Q: The target is a DUF1934 domain-containing protein from Tumebacillus: MEGKLKVAVRVRSQQRAKNGERMTFRTESEGMLYQKGDVLYISYREGEEQGLGQTLTTLRIEGRRVTLIRQGETVMKQSLVKGAEQTGTYKTPHGTFELVTRTSHLVVNMGAQGGTLDALYNLRLAGDKSRIELQVEVKPL

The starting binder is a nanobody: QLQLVESGGGLVQAGGSMRLSCAASRNIRDNIMGWHRQAPGKQRELVAKIVGESTDYADSVKGRFTISRDNTKNTVYLQMNSLKVEDTAVYYCAAFDFFSGAFYWGQGTQVTVSS

Where do they meet?

A: The nanobody's framework and CDR loops surround a target loop bearing P93 and H94, while CDR3 also reaches across neighbouring strands. Numbering is sequential along each chain, not by an antibody scheme. All structures and changes in binding here are computed, not measured.

Q: The first round swaps G to S at position 34, in CDR1, where the glycine backbone hydrogen-bonds to target H94. What happens?

A: Predicted binding is much weaker, and the model cannot place the nanobody reliably. There is probably little room for a side chain so close to H94.

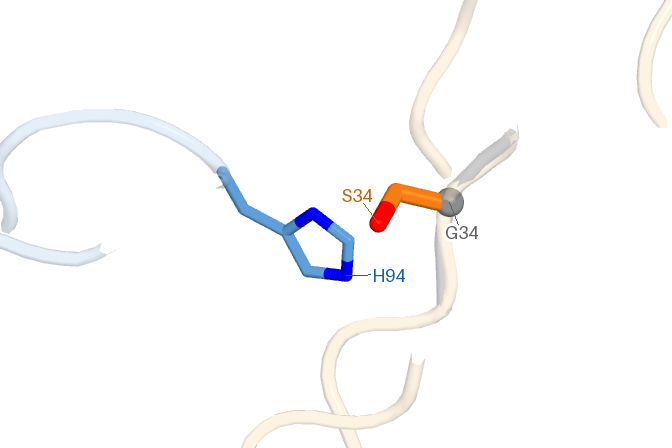
G to S at position 34 beside target H94, with the variant laid onto the earlier pose, the old side chain gray, the new one orange and the target blue. Only one of the repeated predictions is pictured each time, with dashes for its possible hydrogen bonds; the description keeps to bonds found in a majority of the models.

Q: What about F to Q at position 103? This CDR3 ring rests against target T74, T92, P93 and H94.

A: That is a large predicted loss, with no dependable pose. A flexible, polar glutamine likely cannot replace the broad face the ring offers to the target loop.

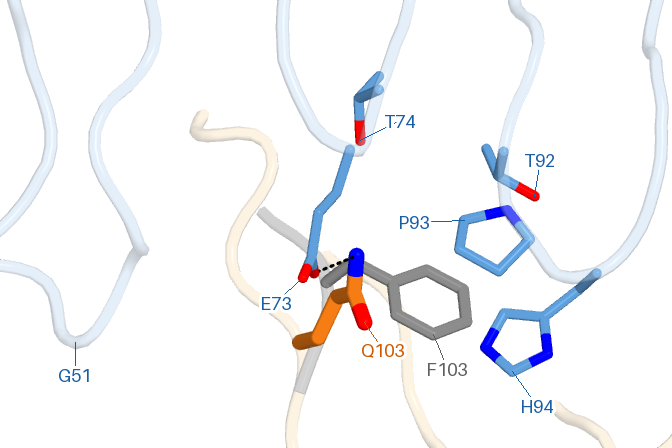
F to Q at position 103, with target T74, T92, P93 and H94.

Q: Next is D to F at position 30, in CDR1. The aspartate lies near target D128, another negative charge.

A: The modelled interface improves, and this becomes the running best. The ring lies against target Q15, R16, A17, E21, R22 and M23, and binder R29 gains a salt bridge to target D128. Relief of repulsion and new packing may both contribute.

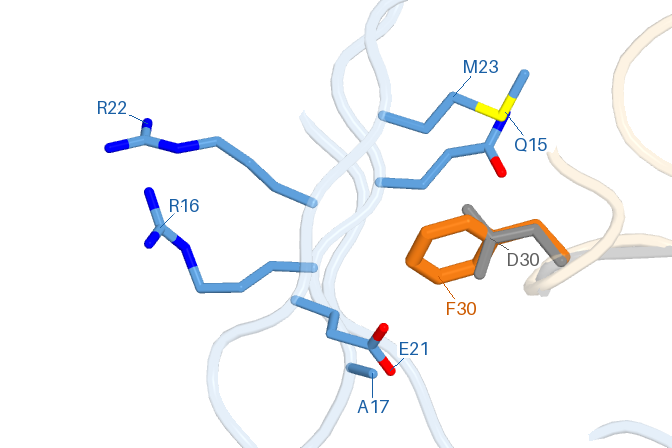
D to F at position 30, with the old binder laid onto the new pose, near target Q15, A17, E21 and M23.

Q: With F30 kept, binder F103 touches target E73, T74, P93 and H94. How does F to R at position 103 fare?

A: It comes out far behind in the prediction, and no convincing arrangement emerges. Arginine could in principle pair with E73, but that apparently cannot make up for the missing ring.

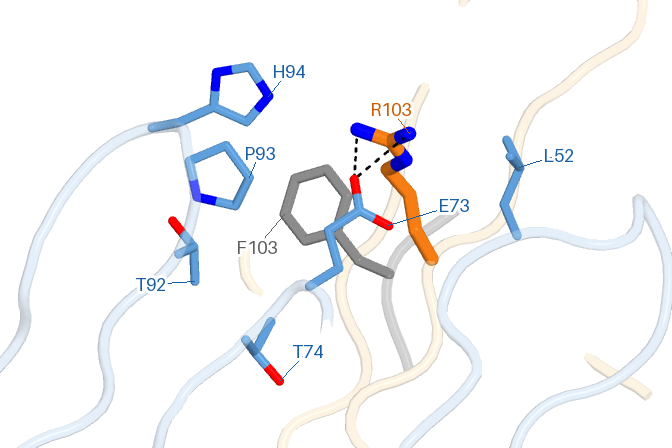
F to R at position 103, with target E73, T74, P93 and H94.

Q: And G to S at position 101? This CDR3 glycine hydrogen-bonds through its backbone to target T55 and T74.

A: The modelled interface deteriorates sharply. Serine touches target T55 and R70 and hydrogen-bonds to T74 and Y90, but the original backbone bonds go, and binder F30, I32 and F96 lose some packing. The loop may need glycine's small size or flexibility to settle here.

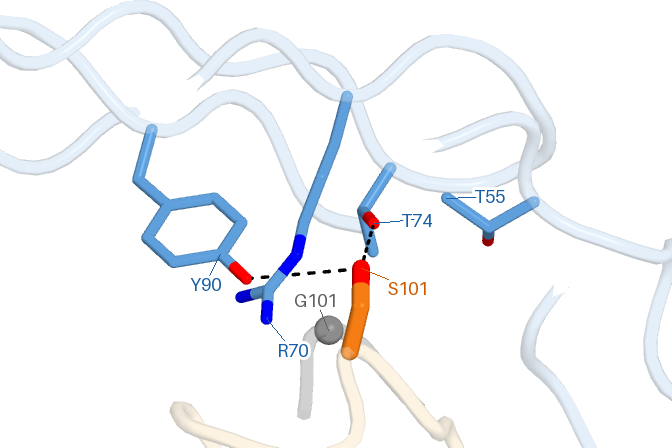
G to S at position 101, among target T55, R70, T74 and Y90.

Q: In CDR2, binder V51 contacts target A126. What does V to Y at position 51 do?

A: Predicted binding is about the same, so valine stays. Tyrosine keeps A126 and also reaches target D128, an extra contact that seems to add little.

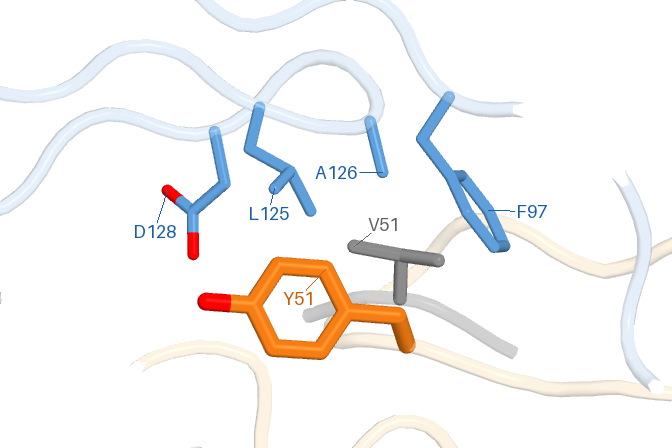
V to Y at position 51, near target A126 and D128.

Q: Binder F99, in CDR3, lies against target Q15 and I132, with a backbone hydrogen bond to R70. What follows from F to A at position 99?

A: The two come out level in the prediction, and the running best stands. Alanine gives up the packing but retains the bond to R70, suggesting that the ring brings little net benefit.

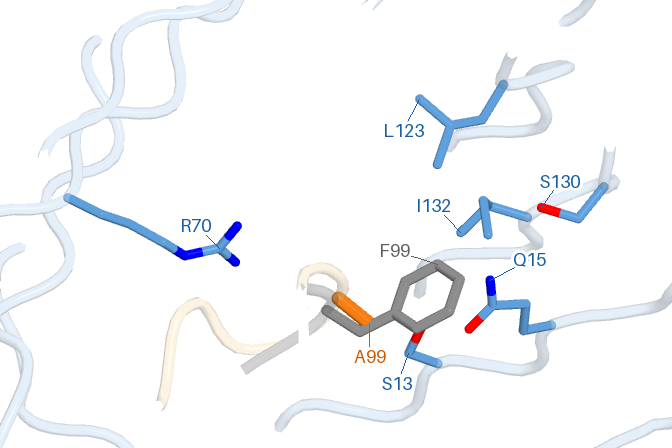
F to A at position 99, with target Q15, R70 and I132.

Q: How about I to T at position 32? This CDR1 isoleucine meets target H94, F97 and L125, and its backbone bonds to H94.

A: The variant is much less likely to bind, by the model. Threonine only grazes H94 and F97, the backbone bond disappears, and the nanobody shifts. This largely hydrophobic patch probably needs a bigger, less polar partner.

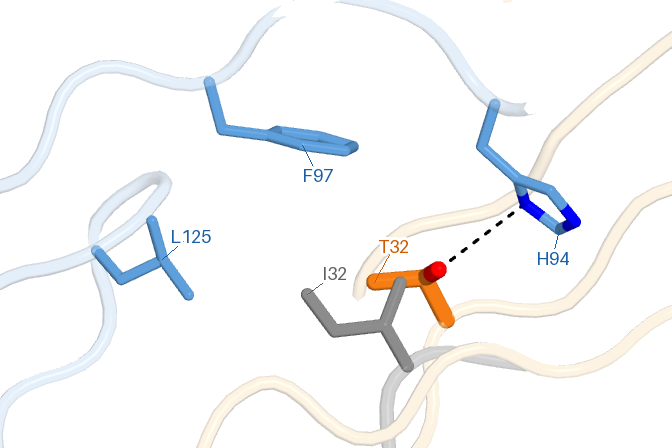
I to T at position 32, with target H94, F97 and L125.

Q: At the base of CDR3, binder A94 also makes a backbone hydrogen bond to target H94. What comes of A to R at position 94?

A: A large predicted loss, leaving no trustworthy pose. A long, charged side chain plausibly crowds the space around the target loop.

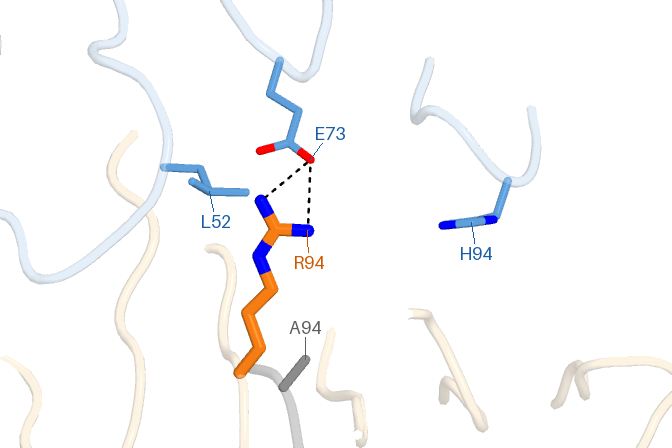
A to R at position 94, near target L52, E73 and H94.

Q: The next round swaps F to L at position 99, again replacing the ring that touches target Q15 and I132.

A: Predicted binding is stronger, and leucine joins F30 in the running best. It keeps those contacts and the backbone bond to target R70, and adds S13, Q14 and F25. Binder F98 gains packing with the target's L99 and I132, though it loses a backbone bond to Y90. A branched side chain may fit this surface better than a flat ring, while filling space that alanine leaves empty.

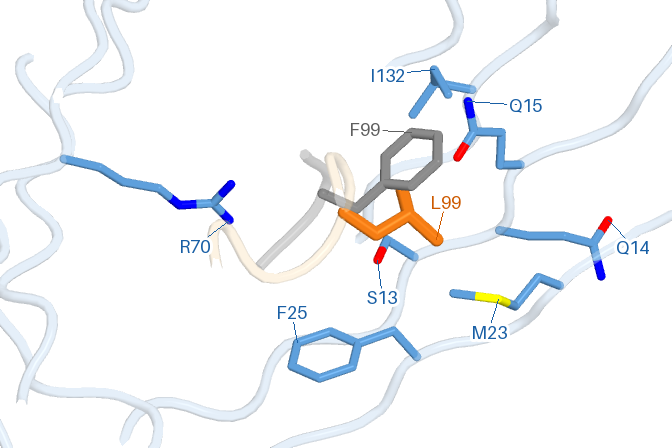
F to L at position 99, with target S13, Q14, Q15, F25 and I132.

Q: With that leucine against target S13, Q14, Q15, F25 and I132, what about L to Y at position 99?

A: It comes out behind in the prediction. Tyrosine touches target S13, Q15 and L134 and keeps the R70 bond, but leaves Q14, F25 and I132. Shape seems to matter more here than bulk.

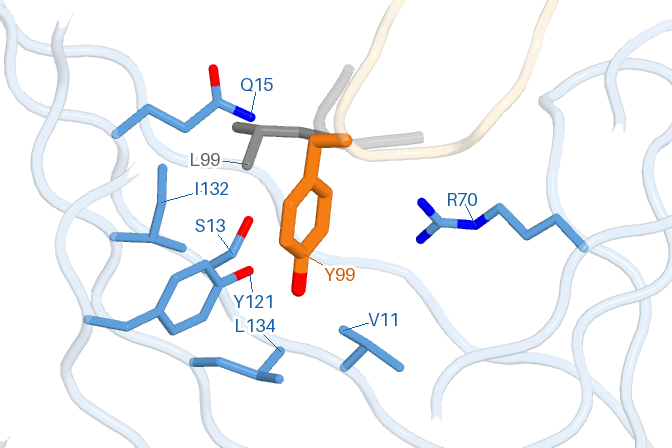
L to Y at position 99, with target S13, Q15, I132 and L134.

Q: Binder R29, in CDR1, forms salt bridges with target E21 and D128. What is the effect of R to G at position 29?

A: Predicted binding is far weaker. Glycine holds no lasting contact with the target. Losing the charge pairing is the likely cause, and a floppier loop may add to the cost.

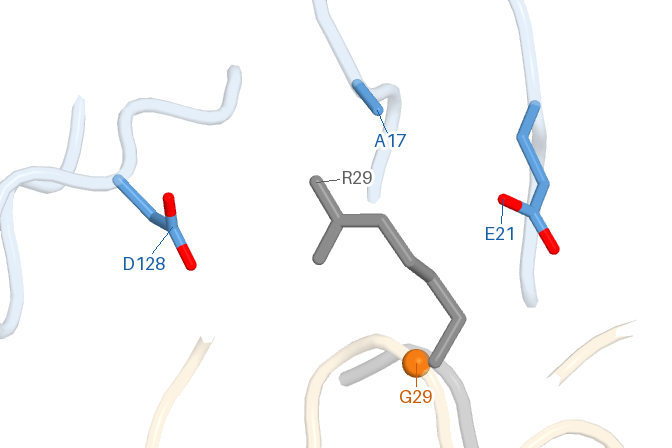
R to G at position 29, with target E21 and D128.

Q: And M to H at position 33? This CDR1 methionine only brushes target H94.

A: The modelled interface deteriorates. Histidine makes the same marginal contact, so the contacts do not explain the result.

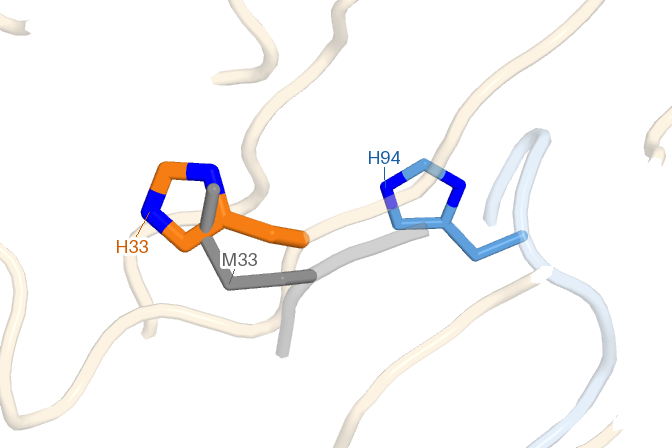
M to H at position 33, beside target H94.

Q: Then comes G to K at position 34, replacing the glycine whose backbone bonds to target H94.

A: By the model, this variant is far less likely to bind, and it finds no settled position. Since small serine and long lysine both fare badly, the position probably has little tolerance for any side chain.

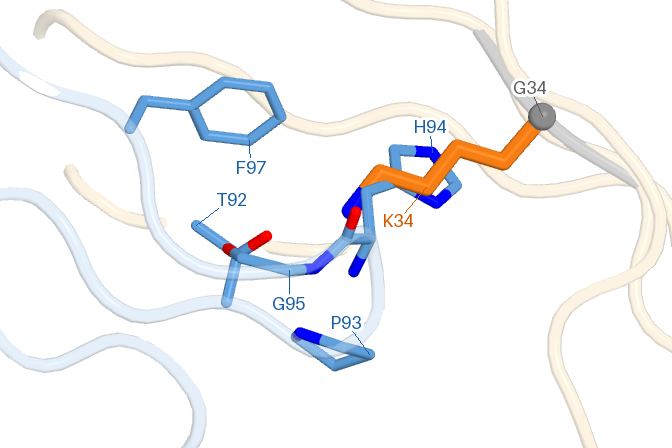
G to K at position 34, with the variant laid onto the earlier pose, near target P93, H94 and F97.

Q: Binder S100, in CDR3, touches target F25. How does S to R at position 100 compare?

A: The prediction is essentially unchanged, and serine stays. Arginine also touches F25, while contacts gained and lost elsewhere may cancel out.

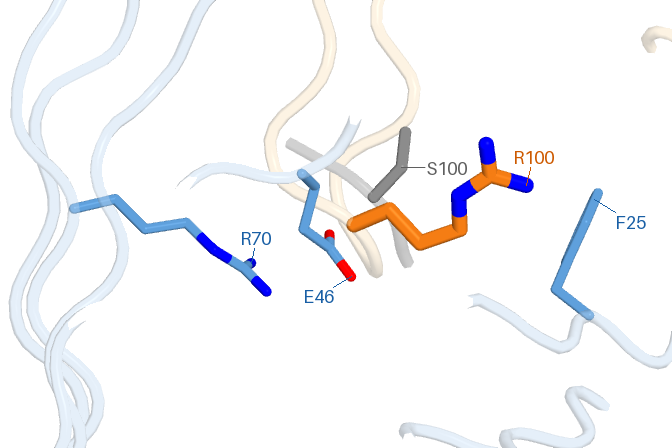
S to R at position 100, with target F25, E46 and R70.

Q: What about N to I at position 27, where the CDR1 asparagine skims target M23?

A: There is no clear predicted gain or loss, so the swap is not kept. Isoleucine sits more fully against M23, and binder F30 reaches target S130, but this added packing appears to count for little.

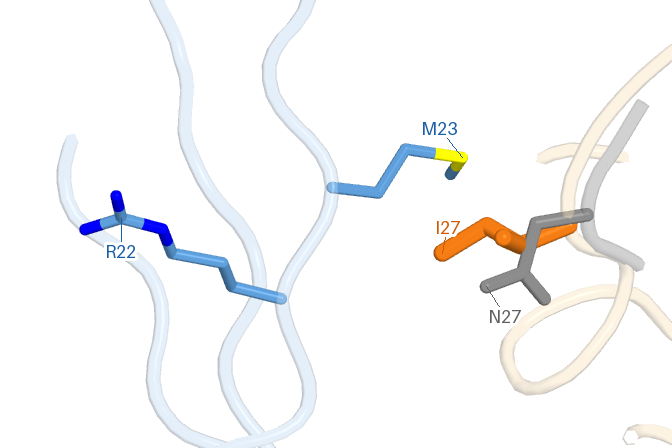
N to I at position 27, near target R22 and M23.

Q: Binder F103 now contacts target E73, T74, T92, P93 and H94. What happens with F to W at position 103?

A: The modelled interface deteriorates greatly. Tryptophan retains only P93 and H94. Binder G101 trades its backbone bond to target T74 for one to T55, and binder W105 loses its hydrogen bond to target E73. Taken with glutamine and arginine, this suggests a site suited to phenylalanine's size as well as its nonpolar face.

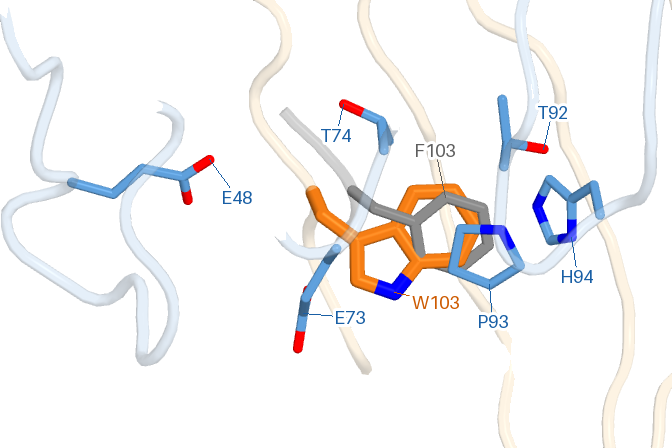
F to W at position 103, with target E73, T74, P93 and H94.

Q: And F to A at position 96? This CDR3 ring leans on target T74, Y90 and T92.

A: It comes out ahead in the prediction and becomes the running best. Alanine touches only T92, which binder F103 no longer reaches. However, binder I32 now meets target Y90, binder V51 meets target F97, and binder F30 meets target S130. Removing the ring may let the surrounding loops sit closer.

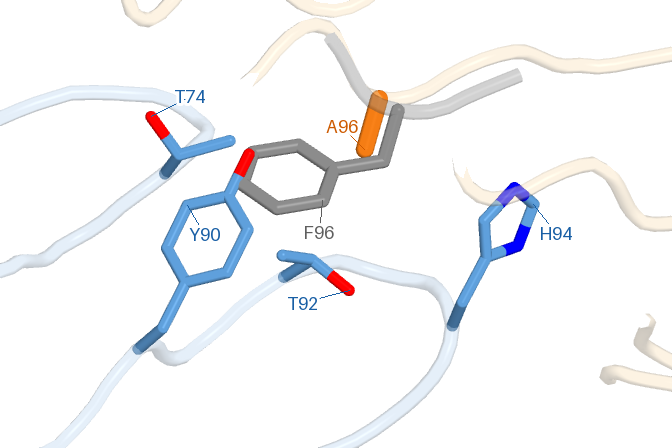
F to A at position 96, with target T74, Y90 and T92.

Q: Which design ranks highest overall?

A: The one carrying D to F at position 30, F to L at position 99 and F to A at position 96: QLQLVESGGGLVQAGGSMRLSCAASRNIRFNIMGWHRQAPGKQRELVAKIVGESTDYADSVKGRFTISRDNTKNTVYLQMNSLKVEDTAVYYCAAADFLSGAFYWGQGTQVTVSS

Its predicted binding is far stronger than the starting design's, and its interface is modelled with confidence.

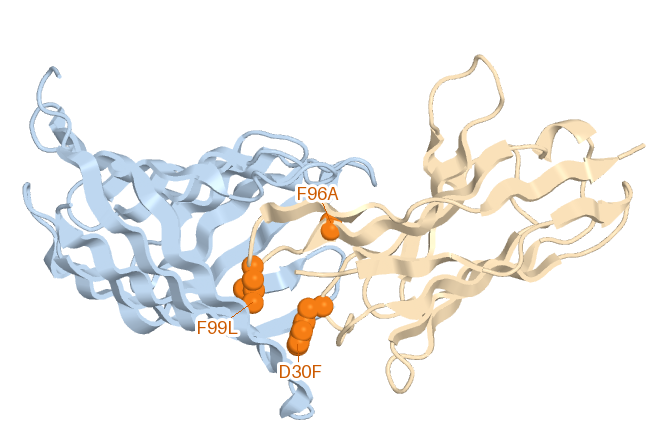
The whole final complex, with the target pale blue, the binder pale orange and side chains that differ from the start as orange spheres.

Q: So what does this target want from a binder?

A: The predictions favor a close fit around target H94, with backbone hydrogen bonds from binder I32, G34 and A94. That means a hydrophobic side chain at 32, glycine at 34 and a small residue at 94, with phenylalanine at 103 against the same loop and methionine retained at 33. Binder H36, L46, K49, F98 and W105 also contact the target, but no swap tests them.

Along the strands, the predictions favor a binder with arginine at 29 for target E21 and D128, phenylalanine rather than an acid at 30, glycine at 101, and leucine rather than a ring at 99. Alanine is preferred to phenylalanine at 96, while the swaps at 27, 51 and 100 make little difference. They argue against adding side chains at glycines 34 and 101, putting polar residues at 32 or 103, removing the salt bridges, or adding bulk at 94 or 103.